Reading the interface between a minibinder and a bacterial HEPN domain protein

The surface this binder covers on its target, a bacterial HEPN domain-containing protein, is mostly helical and mixes serines, asparagines, hydrophobic side chains and lysines. Nothing here is measured: every structure and outcome is a computed prediction.

Target sequence: MEDEIKGLSQYRLEKAKLDLEAAKLNYENNLYSQSINRSCYAVFHAVRALLSYERFDSKKHSGIISYFNLNYINAGKIDKKFSKILMSAEKIRINTDYLDFYIVSKEDTKKQIENAEEFIIEIENFIKSNYK

Starting minibinder, 93 residues: EPWYRTPEEFLNAVARGVLKDEPEDKEEVLEAARRGDPLAALEVLRPYIPFDSEEDIEDAARAFRDGDADLFAAYLQPNMTPEQVEAAKEAAQ

Computed backbone of the complex, before any changes:
């Protein structure tokens, strides 16, 4: 029961790290659209790794974001900066899915890799400190 | 168990909980929510729930118009105090 939750969380965190590495590889190959999408996936896998300890699941990204904001950001457990990273990832996902001509710059792509890396580090540290 | 299912329900809860001592502002937010005018509601709420940017206000308004209650709430929650969130939850019950 506790082992199953920890196992799911660890699996999702590893997925997040793999997505981040894919984002970096795509960036190095000037594949900025693919890179930025992988950075967004990484952020969502990381937050889902955390939320597994709450036994929370949602089919909608917005449900995941709202739960994280209420229970970790508003509750003062995680710095508001990380809410901005998560919200930015969702905004990018929406723009790339629904805008006919959404241009992804090298600079924006690099920023999202940095954001995703920072987010994963914070989530992993939080899990290690709060859920052993 | 979310204490809201629509953006209007969330906004009503916020107005009733956060603005309980501000009856004119409360009624203005409730009326704006009822008529589907999230920008008007958020403008009244701004002194109580400050946003970091005008872009966040526009994005929240878009989430409201799209009927995405969770995303709308996600834009407001980080700017609310824990006391304000609790008051909104209580008002929704």
């Amino acid at each position: 029961m506790e082992d199953e939750i920890k196992g799911l969380s660890q699996y999702r965190l590893e997925k997040a790290k793999l997505d981040l590495e894919a984002a970096k590889l795509n960036y190095e190959n000037n594949l900025y659209s693919q890179s930025i999408n992988r950075s967004c996936y990484a952020v969502f896998h990381a937050v889902r790794a955390l939320l597994s300890y709450e036994r929370f699941d949602s089919k909608k990204h917005s449900g995941i974001i709202s739960y994280f904001n209420l229970n970790y950001i508003n509750a003062g457990k995680i710095d508001k900066k990380f809410s901005k990273i998560l919200m930015s990832a969702e905004k990018i996902r929406i723009n790339t899915d629904y805008l006919d001509f959404y241009i992804v710059s090298k600079e924006d792509t690099k920023k999202q890799i940095e954001n995703a890396e920072e987010f994963i580090i914070e989530i992993e540290n939080f899990i290690k400190s709060n859920y052993k | 168990e979310p204490w809201y299912r629509t953006p209007e329900e969330f906004l009503n809860a916020v107005a009733r909980g956060v603005l309980k001592d501000e009856p004119e502002d409360k009624e203005e937010v409730l009326e704006a929510a009822r008529r589907g005018d999230p920008l008007a509601a958020l403008e009244v709420l701004r002194p109580y729930i400050p946003f970091d940017s005008e872009e966040d206000i526009e994005d929240a308004a878009r989430a409201f118009r799209d009927g995405d209650a969770d995303l709308f709430a996600a834009y407001l929650q980080p700017n609310m105090t824990p006391e304000q969130v609790e008051a909104a939850k209580e008002a929704a019950q």

At the start, the binder's fifth helix lies against target residues including Ser62, Ser66, Asn69 and Met87, while acidic binder residues pair with target Lys80, Lys84 and Lys91. Each variant changes only the binder, and is built from and compared with the reference, the best design so far.

Binder Asp68 hydrogen-bonds to target Ser62, while binder Leu71 and Ala73 graze target Ser62 and Ser66, respectively. Does Asp68Trp/Leu71His/Ala73Glu do anything to binding at all? Yes, it is predicted to weaken it. The variant has no reliable placement, so its contacts are unknown. Trading a hydrogen-bonding carboxylate for a bulky ring may hurt, but the three changes cannot be separated.

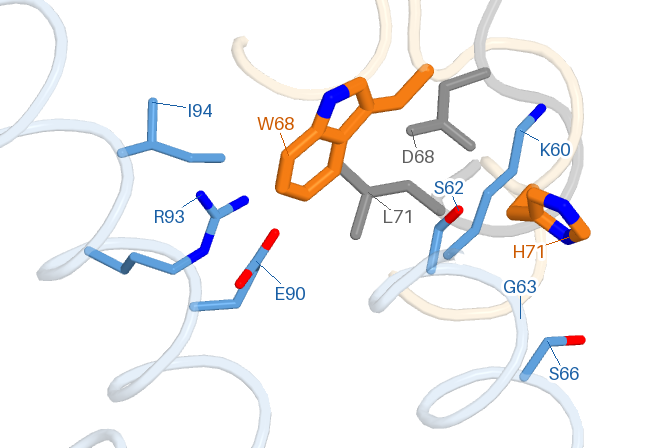
Leu71His and Asp68Trp near target Ser62, Gly63 and Ser66, with old side chains gray, new ones orange and target residues blue. Each close-up shows one of several predicted models, with close polar atoms joined by dashes; some don't hold up in repeat predictions, and the text doesn't count them.

In the loop after the fifth helix, binder Met80 makes a backbone hydrogen bond to target Asn74, which binder Thr81 only brushes. Is Met80Glu/Thr81Ile predicted to strengthen or weaken binding? To weaken it greatly. No trustworthy pose emerges; one or both side chains may matter to the loop's shape.

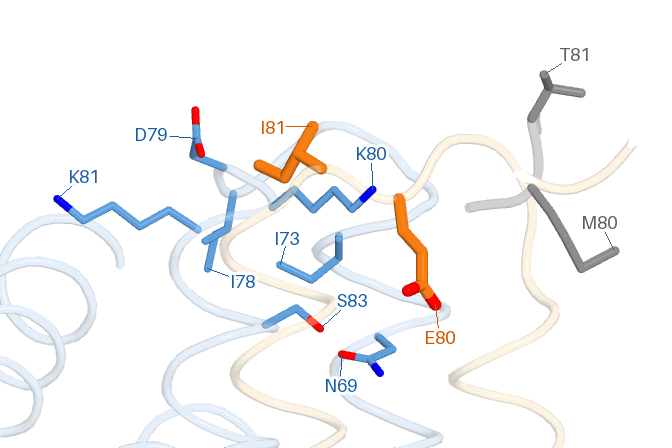
Met80Glu/Thr81Ile laid onto the reference pose, near target Asn69, Ile73 and Lys80.

Val85, in the binder's sixth helix, rests against target Asn74. With Val85Ile, would the binder hold on more firmly? No, it is expected to hold about as firmly as before. Isoleucine meets the same asparagine, and its extra carbon seems to add little. The starting design remains the reference.

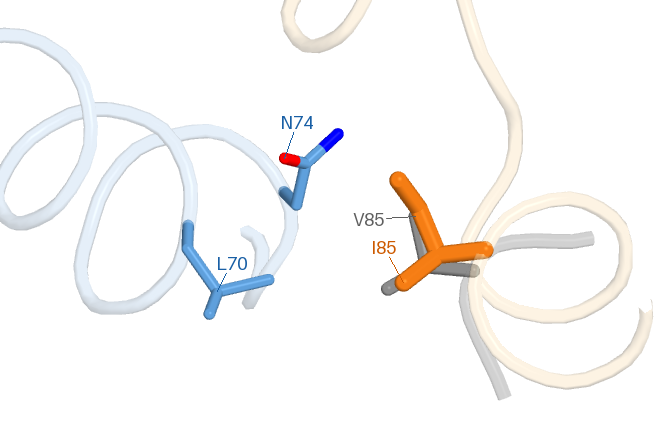
Val85Ile beside target Leu70 and Asn74.

Binder Asp68 bonds to target Ser62 from a loop. In the fifth helix, Asp70 lies against target Ser62, Gly63 and Ser66, and Gln77 hydrogen-bonds to target Ser66 and, through the backbone, Asn74. Is Asp68Ser/Asp70Glu/Gln77His affinity-enhancing, affinity-reducing or neutral? It is predicted to be affinity-enhancing, and becomes the reference.

Ser68 scarcely reaches target Ser62, but the longer Glu70 hydrogen-bonds to it and forms a salt bridge with target Lys60. His77 keeps the backbone bond and settles against target Asn69 and Leu70. Elsewhere, binder Pro78 gains contact with target Ile73, and binder Tyr4 loses its bond to target Ser66. The new ion pair and ring packing could both help, though neither is isolated.

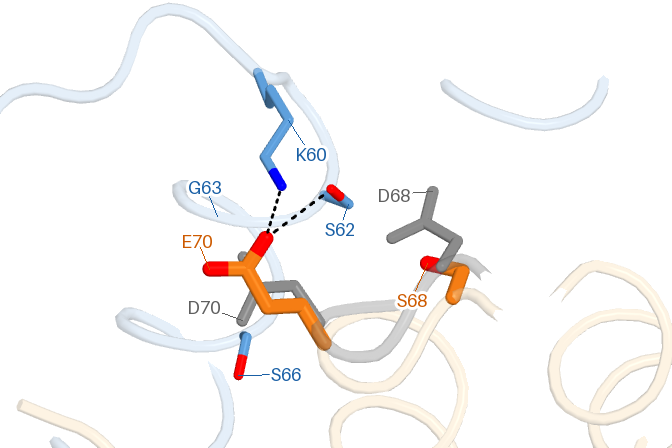
Asp70Glu and Asp68Ser near target Lys60, Ser62, Gly63 and Ser66.

Asp56, in the binder's fourth helix, now pairs with target Lys84. Binder Ala74 nestles against target Ile65, Ser66 and Met87, with a backbone bond to Asn69. Does Asp56Ser/Ala74Phe strengthen or weaken the complex? It weakens the modelled complex sharply, leaving no dependable pose. Phenylalanine may be too large for alanine's niche, but removing the salt-bridging acid could also contribute.

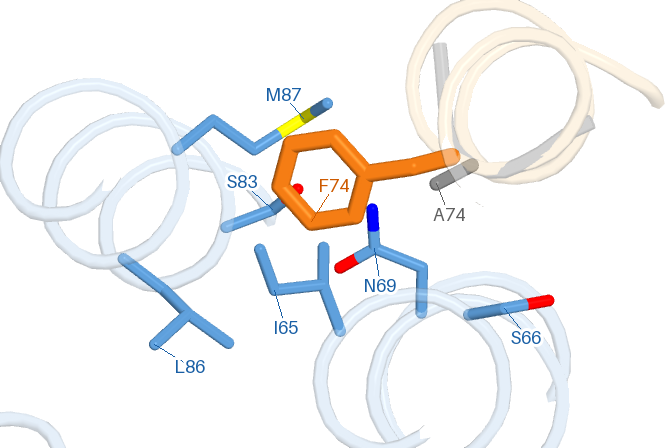
Ala74Phe laid onto the reference pose, among target Ile65, Ser66, Asn69 and Met87.

Binder Glu70 engages target Lys60 and Ser62, and binder Thr81 skims target Asn74. Is Glu70Val/Thr81Ile tolerated without loss of affinity? No, much predicted affinity is lost, and the binder's placement is uncertain. Valine cannot make glutamate's polar contacts. However, Thr81Ile also appears in an earlier large loss, so either change may be responsible.

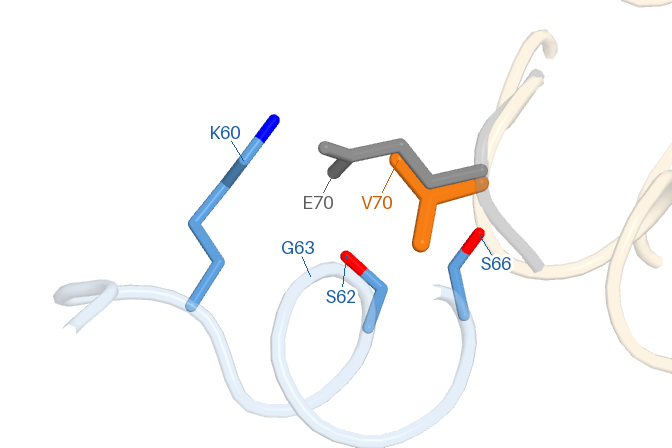
Glu70Val laid onto the reference pose, near target Lys60 and Ser62.

Binder Asp56 still forms its salt bridge with target Lys84. Does Asp56Glu affect binding at all? Yes, it is predicted to strengthen it, and the change is carried forward. Glu56 hardly contacts that lysine, so the contacts do not explain the gain. Glutamate's greater preference for helices is one possibility.

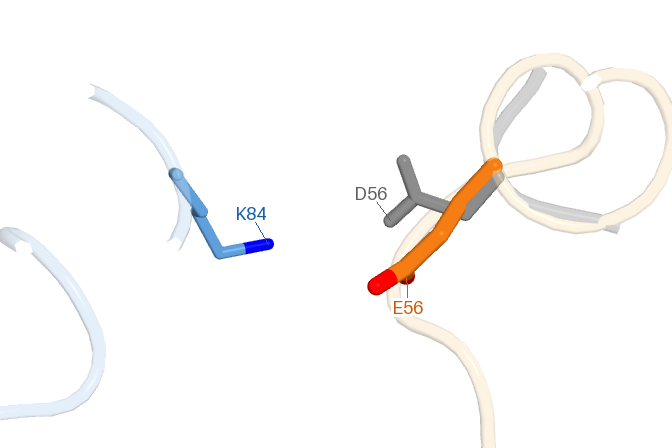
Asp56Glu beside target Lys84.

Asp59, in the binder's fourth helix, lies against target Lys91 in a salt bridge, and binder His77 covers target Asn69 and Leu70. Is Asp59Glu/His77Ile predicted to strengthen or weaken binding? To weaken it substantially. Glu59 keeps the bridge. Ile77 retains the backbone bond and touches target Leu70 and Asn74 but leaves Asn69, while binder Ala74 loses target Ser66. A branched side chain may fit here less well than a flat ring, though Glu59 could share the blame.

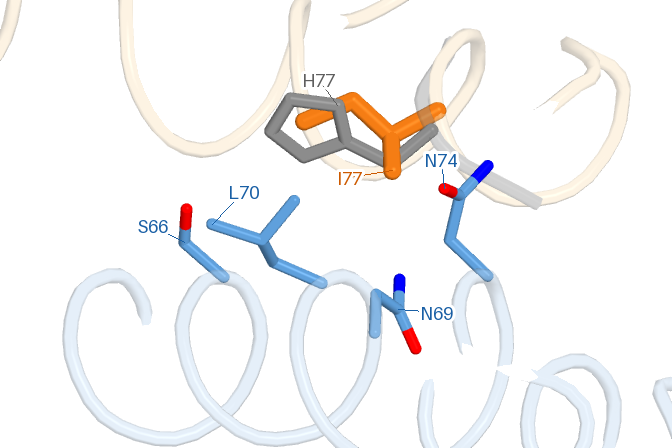
His77Ile near target Asn69, Leu70 and Asn74.

The binder's loop residue Asp52 pairs with target Lys80 and Lys84, while binder Arg62 sits near the like charge of target Lys91. With Asp52Ser/Arg62Asn, would the binder grip more firmly? No, far less firmly in the prediction. Ser52 only grazes its two lysines, and Asn62 finds no consistent partner. Losing the salt bridges probably outweighs any relief from repulsion.

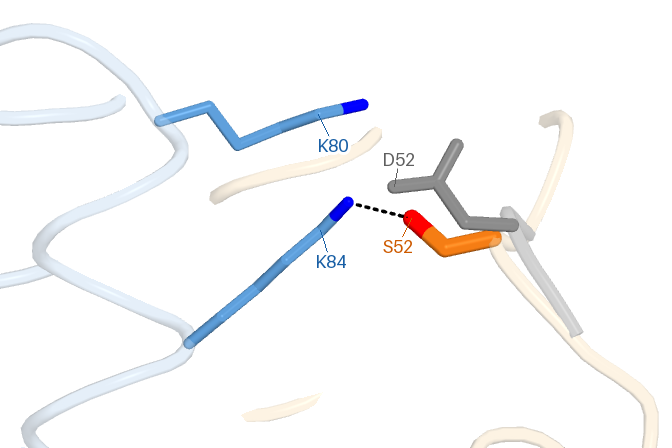
Asp52Ser beside target Lys80 and Lys84.

Pro47, in the binder's third helix, has no lasting target contact. Binder Glu70 meets target Lys60 and Ser62, and His77 meets target Asn69 and Leu70. Does Pro47Gly/Glu70Asp/His77Gln count as affinity-enhancing, affinity-reducing or neutral? It is computed to be strongly affinity-reducing, with no reliable pose. Restoring two starting residues may undo useful contacts, and glycine may loosen the fold.

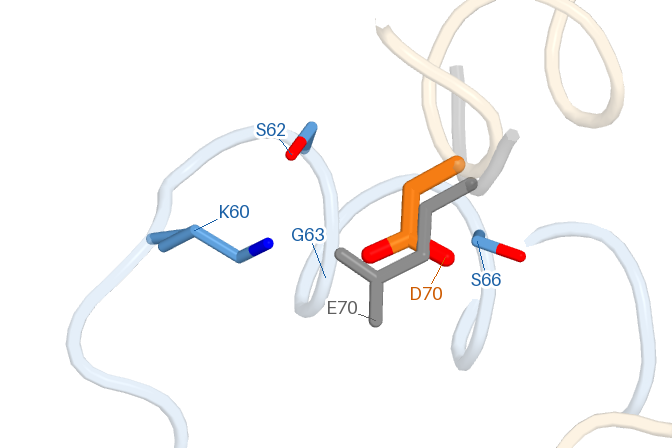
Glu70Asp near target Lys60, Ser62, Gly63 and Ser66.

Pro78, late in the binder's fifth helix, fits among target Asn69, Ile73, Lys80 and Ser83. Does Pro78Ile strengthen or weaken the complex? It weakens the predicted complex greatly. Ile78 exchanges target Ser83 for Met87, while binder Ala74 loses that methionine and binder His77 loses target Asn69. Proline's compact ring probably lets its neighbours sit close to the target.

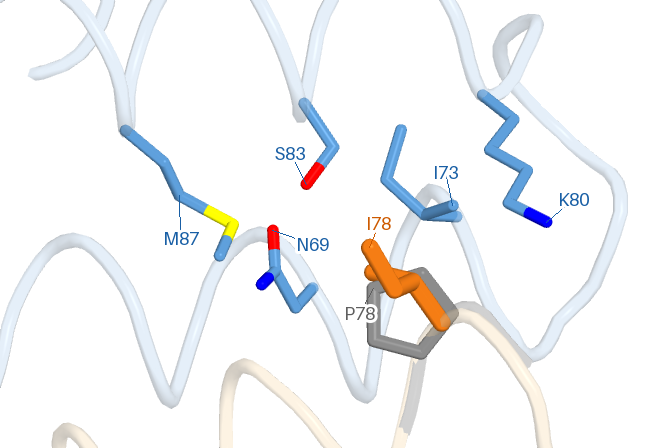
Pro78Ile among target Asn69, Ile73, Lys80, Ser83 and Met87.

Pro82, at the start of the binder's sixth helix, lightly touches target Asn74. Is Pro82Ser tolerated without loss of affinity? No, predicted affinity falls. Ser82 gains a hydrogen bond to that asparagine's backbone, so the contacts do not account for the loss. Proline's rigidity may be worth more than the bond.

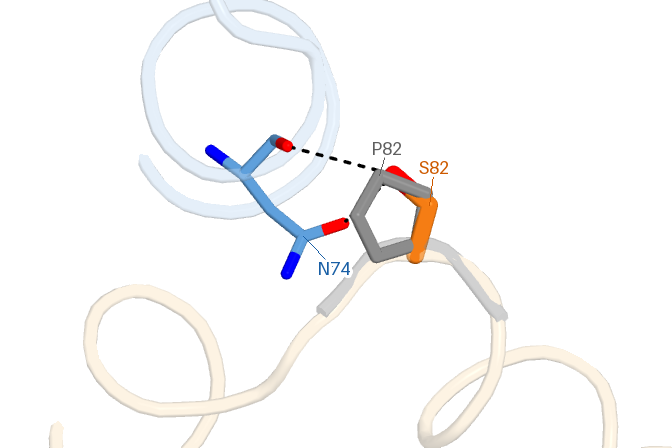
Pro82Ser beside target Asn74.

Binder Ser68 just brushes target Ser62, and binder His77 rests on target Asn69 and Leu70. Does Ser68Asp/His77Tyr do anything to binding? Yes, it is predicted to strengthen it greatly, and both changes enter the reference. Asp68 recovers its hydrogen bond to target Ser62 as binder Glu70 gives up its own. Tyr77 keeps histidine's partners and the backbone bond to target Asn74. The larger ring may cover this patch more fully, but its share cannot be separated from the aspartate's.

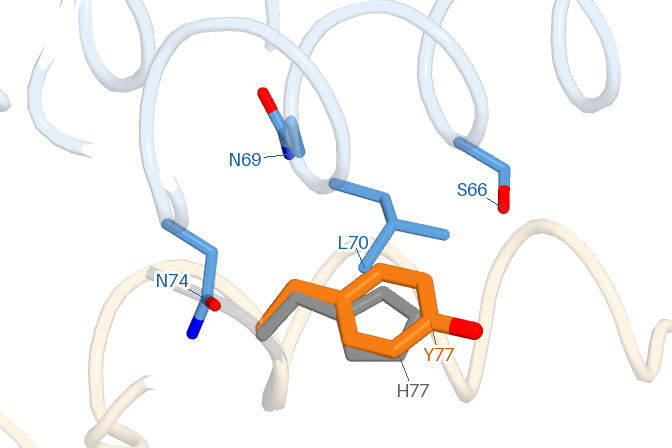
His77Tyr near target Ser66, Asn69, Leu70 and Asn74.

With binder Asp68 bonded to target Ser62 and Tyr77 lying across target Asn69 and Leu70, is Asp68Leu/Tyr77Ile predicted to strengthen or weaken binding? To weaken it severely. Leu68 has no stable target contact, and Ile77 again shifts its packing from target Asn69 to Asn74. Binder Glu70 regains its bond to target Ser62, but binder Ala74 loses target Ile65 and Ser66. Both Ile77 variants disturb Ala74, suggesting a poorly seated helix, although neither tests isoleucine alone.

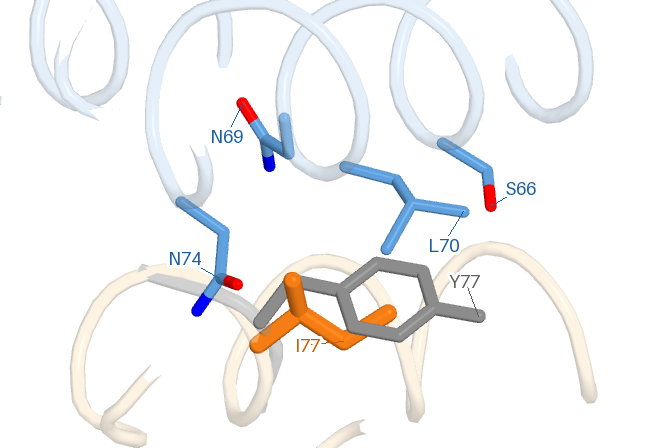
Tyr77Ile near target Ser66, Asn69, Leu70 and Asn74.

Binder Ala74 touches target Ile65, Ser66 and Met87, a turn away from Tyr77 on target Asn69 and Leu70. Would Ala74Gly/Tyr77Leu give a firmer hold? No, the expected hold is much weaker. Both backbone bonds survive, and binder Glu70 gains contact with target Ser66, but Gly74 loses alanine's packing and Leu77 packs only against target Leu70. The backbone bonds seem unable to make up for the lost side-chain fit.

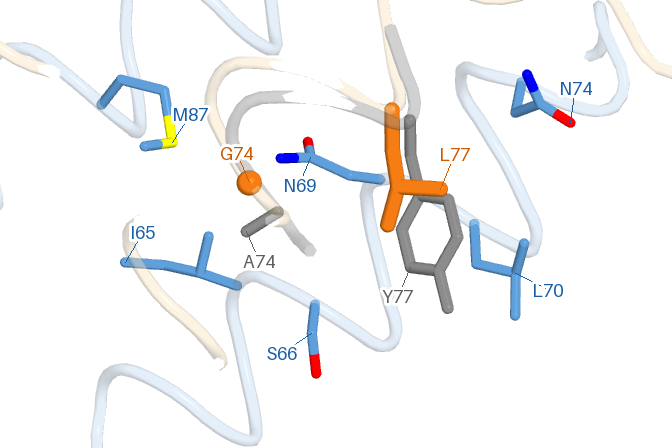
Ala74Gly/Tyr77Leu near target Ile65, Ser66, Asn69, Leu70 and Met87.

Binder Glu70 now simply leans on target Ser62. Is Glu70His affinity-enhancing, affinity-reducing or neutral? It is predicted to be about neutral and is not kept. His70 spreads over target Ser62, Gly63 and Ser66, and binder Tyr4 regains its bond to that last serine. More contacts need not mean a better design, and a charge at binder position 70 appears dispensable in this background.

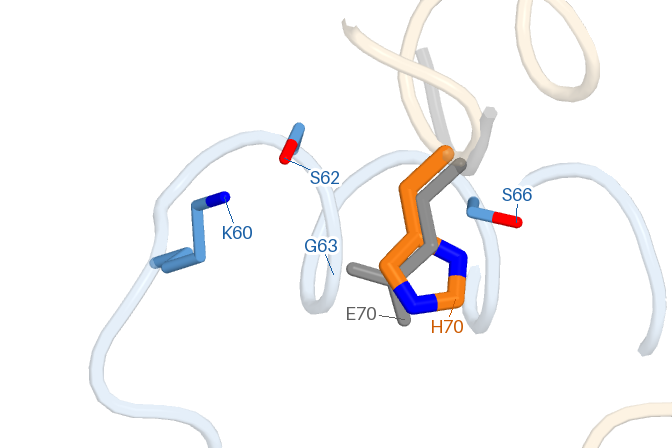
Glu70His near target Lys60, Ser62, Gly63 and Ser66.

The best design overall is the one reached with Ser68Asp/His77Tyr, predicted to bind far better than the start. Because position 68 returns to aspartate, its net changes are Asp56Glu/Asp70Glu/Gln77Tyr.

Final sequence: EPWYRTPEEFLNAVARGVLKDEPEDKEEVLEAARRGDPLAALEVLRPYIPFDSEEEIEDAARAFRDGDAELFAAYLYPNMTPEQVEAAKEAAQ

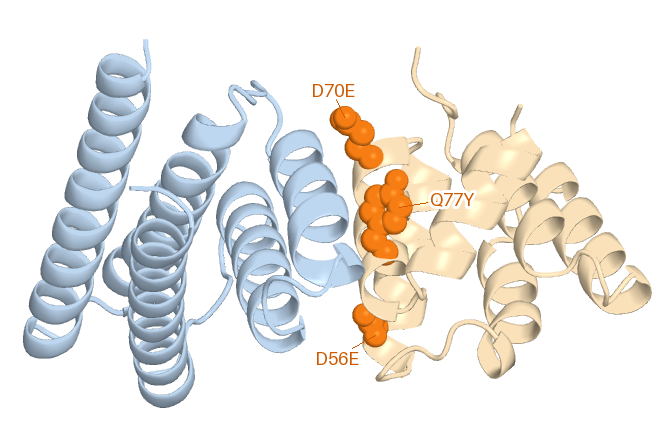
The whole final complex, with the target pale blue, the binder pale orange and the side chains changed by Asp56Glu/Asp70Glu/Gln77Tyr as orange spheres.

Against this target, the predictions favor a closely seated fifth helix: a small alanine at binder position 74 against target Ile65, Ser66 and Met87, a ring such as tyrosine at 77 over target Asn69 and Leu70, and proline at 78. Binder Tyr75 on target Met87, binder Asn79 bonded to target Lys80, and backbone bonds to target Asn69 and Asn74 complete the core.

Around it, they favor acidic binder residues: Asp52 for target Lys80 and Lys84, Glu55 and Asp59 for target Lys91, and Asp68 for target Ser62. Binder position 56 does better with glutamate than aspartate, while 70 accepts glutamate or histidine and 85 valine or isoleucine. The predictions disfavor Pro78Ile and Pro82Ser individually. On the less direct evidence of combined changes, they also argue against glycine or a bulky ring at 74, branched aliphatic residues at 77, removing the acid at 52, hydrophobic residues at 68 or 70, and altering the loop at 80 and 81.